Side Chain Choices in a Minibinder

The target is a tetracyclin repressor-like C-terminal domain-containing protein from Gammaproteobacteria.

Target sequence: MCGEFDDEDLIDEYLFARLLQLASQHGVKLGEAGTHTPQRLSGRAARNSYMTQLFQAGLTRAINDANSLPEGERMDVIAGQAIVFARLAGFLAGQLPPGADTLRPTIEALMEGYSEPVERANKHDHHHHGDHQH

Starting binder sequence: SREEQIELLKEAIRKVVDDSRRAAEEDGMDPKDAAYHMSQVVLLLLTIAGGNGVHLTEEQLKELIPDDDNFETFKEVVKKFA

In silico complex, binder last:
């Protein structure tokens, strides 16, 4: 029973209710269970898996939409999609509690996506015991 | 702090601008294409920062993108997508 009257819990519920009202003004409807709806996100592995699935879903939608367009429009629409995702990130961040540090992790996530796969490139000869000369 | 947030944003923009310079000078990318890519990423950073109440002045942006041709490309991208 301890902590049931935590002011942060009451503020969080208020903020989420406000988010739902704002989302409704943008035409978002709730009530339909998604095929990838998480049940609980406790623990690092569950959260990482959810974030990966969400990223893949967004990327899949972006690529499918662009691929349905004439070749000359594809890269422009992808650039526009990126702007919309940035606007969505700002919208969600603006609804978080006032003490949330949202700017740093969001910029870091953007720079991570921007730097992939150049940052992950690994030169050949990754063999640590590659002295196998035959 | 707001000052730390501004410096974080500037550092991210500097990295993107430097990557564009290296792409054109070292990797053989068309300088115009490198500048368009740079400008799109910088616009994303500014959009995220603006959603958090952090803004740079045009003078600050010119300081970060000092090359006149690159800055003109950036302004074209802003006009196209904003």
């Amino acid at each position: 029973m301890c902590g049931e009257f935590d002011d942060e819990d009451l503020i969080d519920e208020y903020l989420f209710a406000r988010l739902l009202q704002l989302a409704s003004q943008h035409g978002v409807k709730l009530g339909e269970a998604g095929t990838h709806t998480p049940q609980r996100l406790s623990g690092r592995a569950a959260r990482n898996s959810y974030m990966t699935q969400l990223f893949q879903a967004g990327l899949t939608r972006a690529i499918n939409d662009a691929n349905s367009l004439p070749e000359g429009e594809r890269m422009d629409v992808i650039a526009g999609q990126a702007i919309v995702f940035a606007r969505l990130a700002g919208f969600l961040a603006g609804q978080l509690p006032p003490g949330a540090d949202t700017l740093r992790p969001t910029i870091e996530a953007l720079m991570e996506g921007y730097s992939e796969p150049v940052e992950r490139a690994n030169k050949h000869d990754h063999h640590h015991h590659g002295d196998h000369q035959h | 702090s707001r000052e730390e947030q501004i410096e974080l944003l500037k550092e991210a923009i500097r990295k993107v601008v430097d990557d564009s310079r290296r792409a054109a000078e070292e990797d053989g990318m068309d300088p115009k294409d490198a500048a368009y890519h740079m400008s799109q990423v910088v616009l994303l950073l500014l959009t995220i920062a603006g959603g958090n109440g952090v803004h740079l002045t045009e003078e600050q942006l010119k300081e970060l993108i000092p090359d006149d041709d690159n800055f003109e490309t950036f302004k074209e991208v802003v006009k196209k997508f904003a």

Every structure and every change in binding here comes from computation, not experiment.

Problem: Binder Gln40 grazes target Ala79, while Asn52, also on helix 2, hydrogen-bonds to target Thr102 and touches Leu103. What does Q40V+N52F do?

Solution: The variant is far superior by the score and becomes the best design so far. Val40 rests on target Ala79, Phe52 covers Ala93, Thr102, Leu103 and Thr106, and binder Tyr36 gains a hydrogen bond to target Asp76. Added nonpolar contact probably helps, though the mutations' shares are unknown.

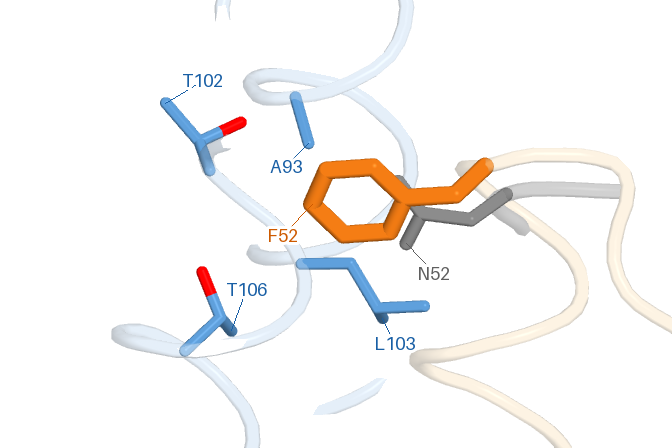
N52F, with the old side chain gray, the new one orange, and target Ala93, Thr102, Leu103 and Thr106 blue. Dashes in these pictures mark polar contacts in a single prediction; the description keeps to bonds found in a majority of the models.

Problem: Binder Asp19 hydrogen-bonds to target Tyr114, which binder Val41 also touches. On helix 4, Phe81 meets target Ala79, Gly80 and Ile83. How does D19M+V41K+F81N fare?

Solution: By the score it is far inferior, and no reliable binding arrangement emerges. Removing a hydrogen bond, burying a charge and losing an aromatic ring could each contribute.

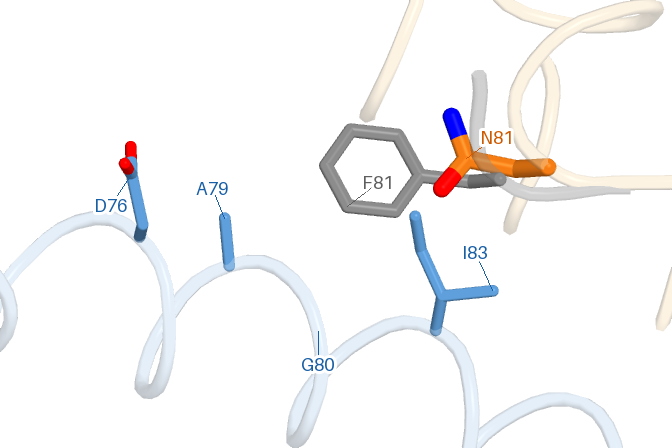
F81N beside target Asp76, Ala79, Gly80 and Ile83.

Problem: On binder helix 1, Gln5 touches target Leu103, and Val16 meets target Met111 and Tyr114. Binder Phe52 covers the patch around target Thr102. What follows from Q5L+V16K+F52Y?

Solution: This variant is far inferior by the score and cannot be placed on the target with confidence. Lysine may suit the greasy site at 16 poorly, but nothing isolates it.

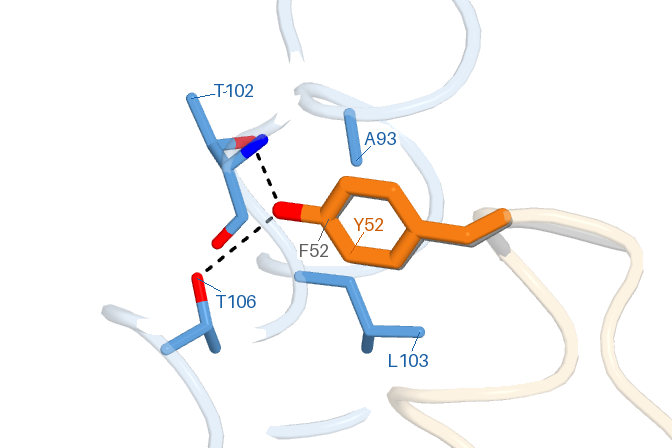
F52Y with target Ala93, Thr102, Leu103 and Thr106.

Problem: Binder Asp19 bonds to target Tyr114, Leu43 lies against target Ile83, and Phe52 reaches from target Ala93 to Thr106. Where does D19L+L43I+F52S rank?

Solution: It is inferior by the score. Leu19 and Ile43 keep their partners, but the hydrogen bond goes and Ser52 reaches only target Leu103. Either loss might matter.

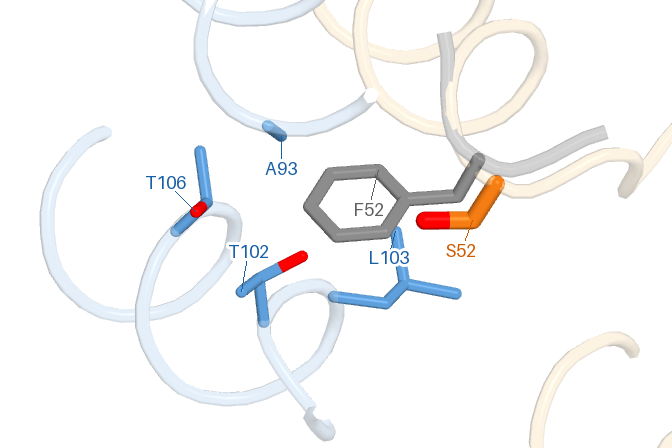
F52S near target Ala93, Thr102, Leu103 and Thr106.

Problem: Binder Leu8 contacts target Leu103 and Arg104, and Val41 adjoins target Tyr114. What happens when L8Y+V41W makes both aromatic?

Solution: The result is greatly inferior by the score. Tyr8 trades target Leu103 for Ile107, and Trp41 adds target Leu110. One or both rings may be too bulky for the helices to seat well.

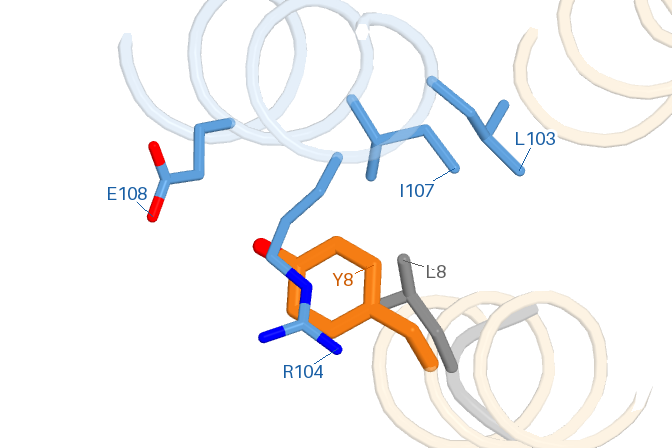
L8Y among target Leu103, Arg104, Ile107 and Glu108.

Problem: Binder Lys15 leans on target Met111, and Leu45 meets target Ile107, Leu110 and Met111. What is the effect of K15E+L45M?

Solution: The pair is inferior by the score, and by a wide margin. Met45 keeps the same partners, but Glu15 hardly reaches target Met111, and binder Ala12 loses it. Looser packing of helix 1 is a plausible cause.

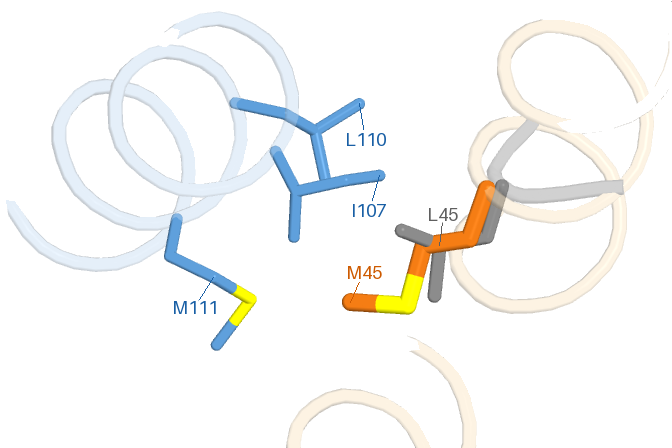
L45M against target Ile107, Leu110 and Met111.

Problem: Binder Leu44 sits among target Ala82, Ile83, Ala86 and Leu110. Phe52 covers the patch around target Leu103, and Phe81 meets target Ala79, Gly80 and Ile83. How does L44V+F52V+F81R compare?

Solution: It is superior by the score, and all three mutations carry forward. Val44 keeps its neighbours, Val52 holds target Ala93 and Leu103, and binder Val54 now touches that leucine. Arg81 forms a salt bridge and a backbone hydrogen bond with target Asp76, which loses its bond to binder Tyr36. Charge pairing and reduced bulk may both help.

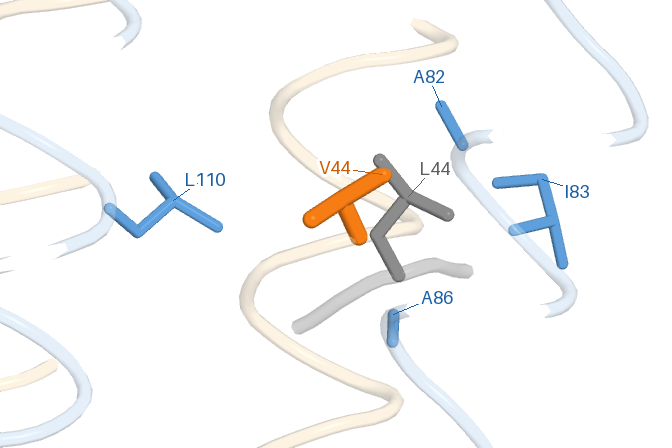
L44V amid target Ala82, Ile83, Ala86 and Leu110.

Problem: Binder Asp27 has no lasting target contact, Leu43 touches target Ile83, and Ile48 meets target Ala86, Thr106 and Leu110. What comes of D27H+L43I+I48Y?

Solution: The score is about level, so none is kept. His27 stays free and Ile43 retains its partner. Tyr48 spreads toward target Gly90 and Ala93 and hydrogen-bonds to Thr106, but leaves Ala86 and Leu110, while binder Val52 loses target Leu103. Gains and losses may cancel.

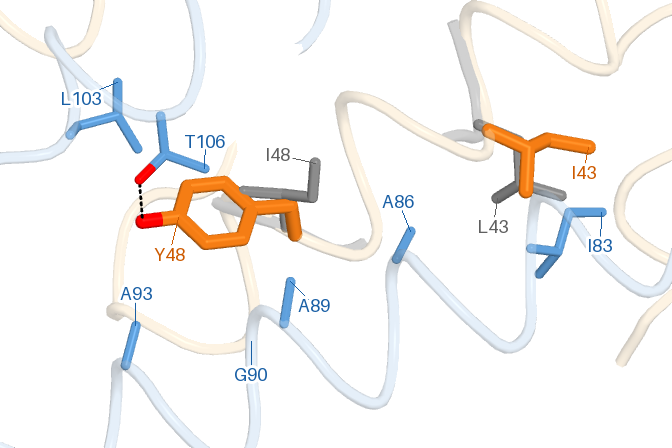
I48Y+L43I with target Ile83, Ala86, Gly90, Ala93 and Thr106.

Problem: Binder Asp27, on helix 1, lacks a steady partner on the target. What does D27Y do alone?

Solution: It leaves the score essentially unchanged and is not adopted. Tyr27 finds no partner either, suggesting that this position lies outside the interface.

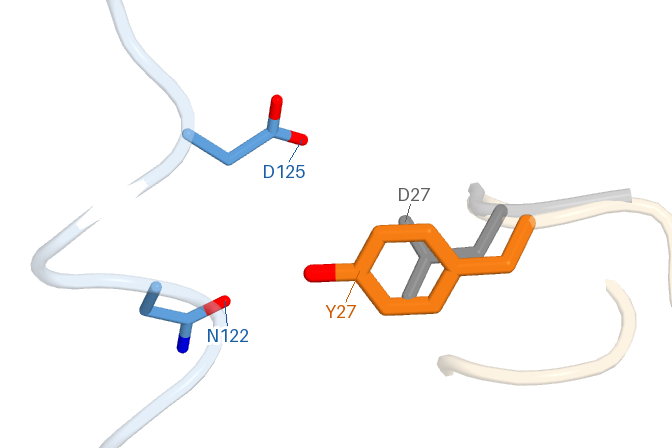
D27Y shown with target Asn122 and Asp125.

Problem: Binder Gln5 touches target Leu103, which Ala49 only brushes, and Val40 rests on target Ala79. How does Q5Y+V40L+A49I turn out?

Solution: It proves far inferior by the score. Tyr5 hydrogen-bonds to target Asp101, Leu40 adds target Ile83, and Ile49 reaches target Leu103 and Ile107. Yet binder Leu8, Val44 and Leu45 each lose a nonpolar partner, so the larger side chains seem to displace existing packing.

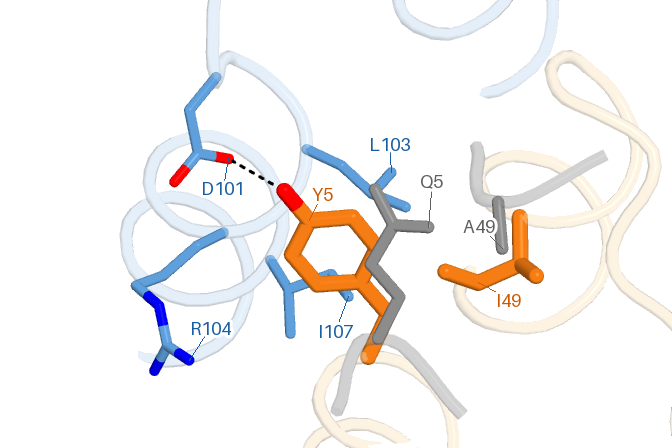
Q5Y+A49I near target Asp101, Leu103, Arg104 and Ile107.

Problem: Ala12, on binder helix 1, faces target Met111. What does A12L bring?

Solution: This single mutation is far inferior by the score. Leu12 adds target Ile107, but binder Leu8 loses target Leu103. Alanine probably allows a close approach that leucine blocks.

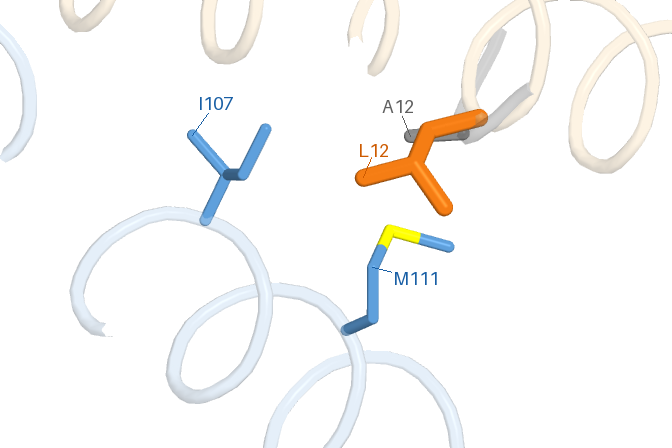
A12L facing target Ile107 and Met111.

Problem: Binder Asp27 stays clear of the target, while the loop residue Val54 touches target Leu103. Where does D27H+V54Y stand?

Solution: By the score, it is inferior. His27 remains free and Tyr54 keeps its partner. Binder Gln5 gains hydrogen bonds, but Leu8 loses target Leu103 and His37 loses target Tyr114. Since position 27 appears tolerant, the ring at 54 may be shifting the binder.

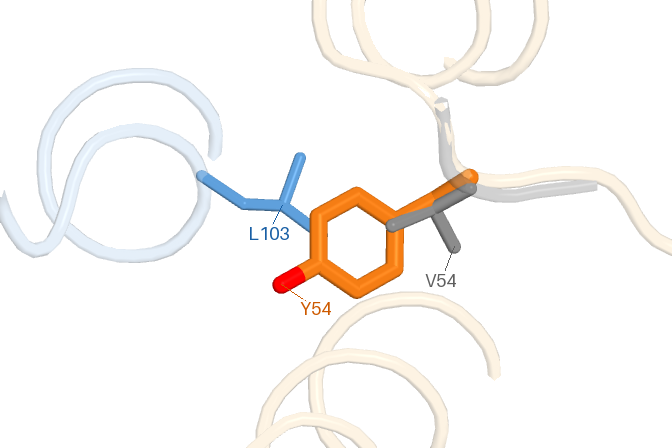
V54Y next to target Leu103.

Problem: Val44, on binder helix 2, contacts target Ala82, Ile83, Ala86 and Leu110. What results from V44A?

Solution: The variant is superior by the score and becomes the best design so far. Ala44 only skims target Ile83, Ala86 and Leu110, so contacts alone do not explain the gain. Perhaps a small side chain lets the helix settle with less strain.

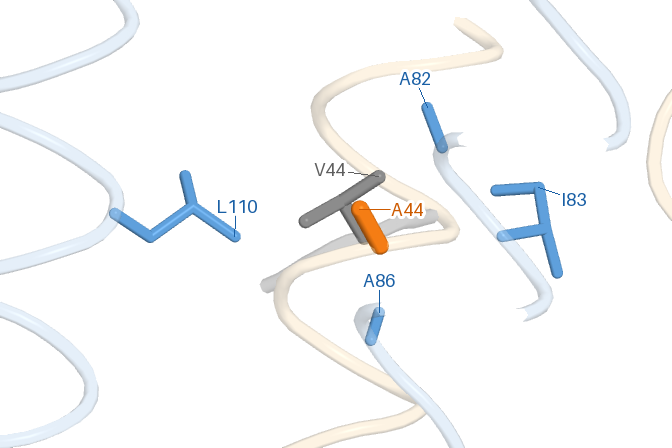
V44A among target Ala82, Ile83, Ala86 and Leu110.

Problem: Binder Tyr36 lies on target Ala79, and Val54 on target Leu103. What does Y36H+V54G change?

Solution: It is far inferior by the score, with no dependable model of the complex. Histidine offers less nonpolar surface and glycine may loosen the loop, but this round cannot separate them.

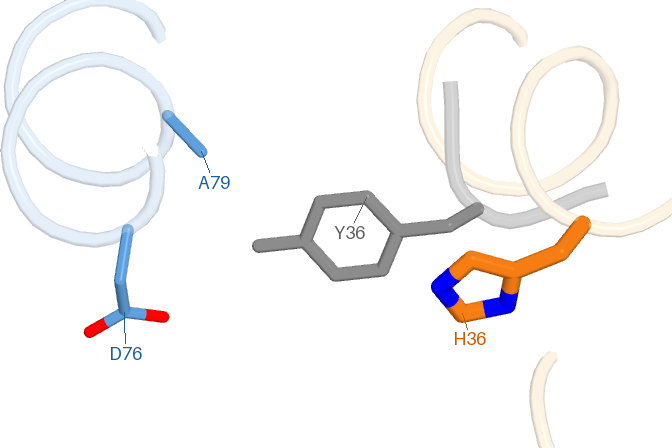
Y36H, laid onto the earlier design's pose, with target Asp76 and Ala79.

Problem: Binder Leu45 meets target Ile107, Leu110 and Met111. How does the polar mutation L45Q fare?

Solution: The two designs roughly tie by the score, and leucine stays. Gln45 keeps only target Leu110, while binder Ile48 picks up target Ile107, possibly compensating.

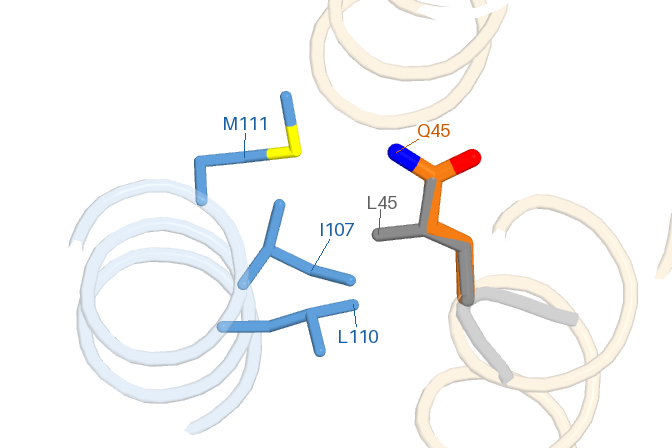
L45Q beside target Ile107, Leu110 and Met111.

Problem: Binder Lys15 and Val16 touch target Met111, and Val16 also meets target Tyr114, the hydrogen-bond partner of binder Asp19. What about K15R+V16A+D19Y?

Solution: The combination is inferior by the score. Arg15 retains its contact, but Ala16 scarcely reaches either partner, Tyr19 touches without the hydrogen bond, and binder Val40 loses target Ala79. A poorer fit around target Tyr114 is one possible reason.

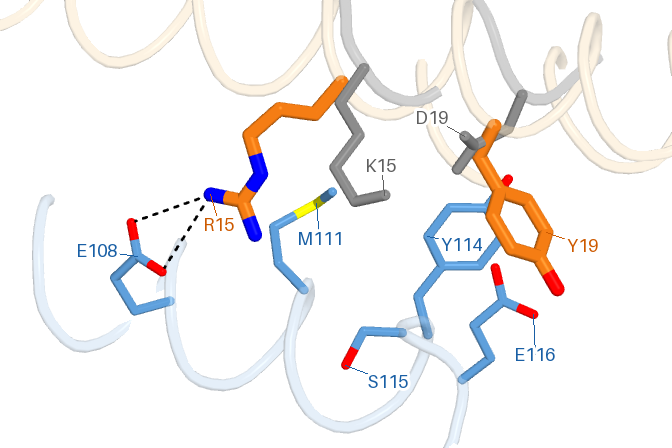
D19Y+K15R with target Glu108, Met111, Tyr114 and Ser115.

Problem: Binder Val41 adjoins target Tyr114, and Gly51 lightly brushes target Gly90 and Gly94. How does V41F+G51L rank?

Solution: It comes out far inferior by the score. Phe41 adds target Leu110 and Met111, and Leu51 meets target Arg87 and Gly90, but binder His37 loses target Tyr114. Crowding at either site could be responsible.

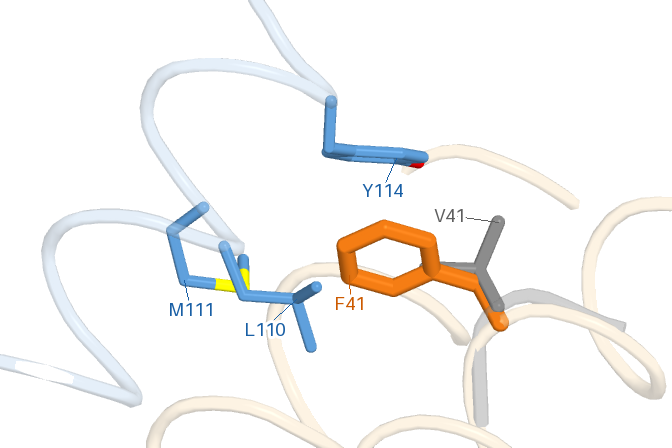
V41F against target Leu110, Met111 and Tyr114.

The best design overall carries Q40V+L44A+N52V+F81R. It is far superior to the start by the score, and its interface is predicted with confidence.

Final binder sequence: SREEQIELLKEAIRKVVDDSRRAAEEDGMDPKDAAYHMSVVVLALLTIAGGVGVHLTEEQLKELIPDDDNFETFKEVVKKRA

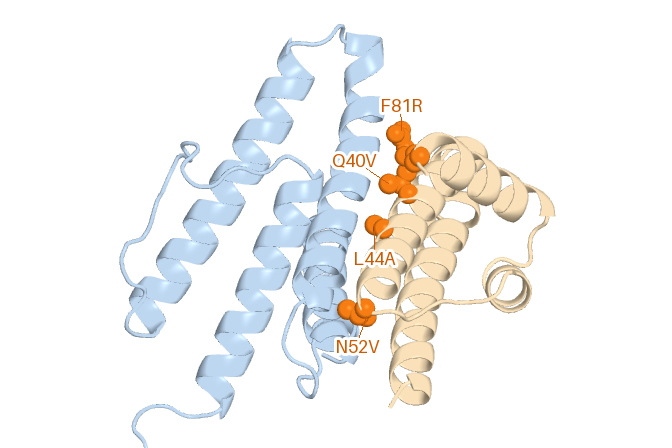
The final complex, with the target pale blue, the binder pale orange, and side chains that differ from the start as orange spheres.

The predictions favor a compact, mostly nonpolar binder face with polar anchors. Binder Leu8, Val52 and Val54 gather around target Leu103, and Ala12, Lys15 and Val16 cover target Met111. Binder Tyr36 and Val40 rest on target Ala79, Leu43 on target Ile83, and Leu45 and Ile48 on target Leu110. The anchors are binder Asp19, hydrogen-bonded to target Tyr114, and binder Lys80 and Arg81, paired with target Asp76.

Single mutations favor alanine at binder positions 12 and 44, while 27 tolerates tyrosine and 45 glutamine. Combined mutations argue, less directly, against rings at 8, 41 and 54, lysine at 16 or 41, glutamate at 15, glycine at 54, and replacing Asp19. Above all, the predictions disfavor bulk that adds contacts at the expense of neighbouring packing.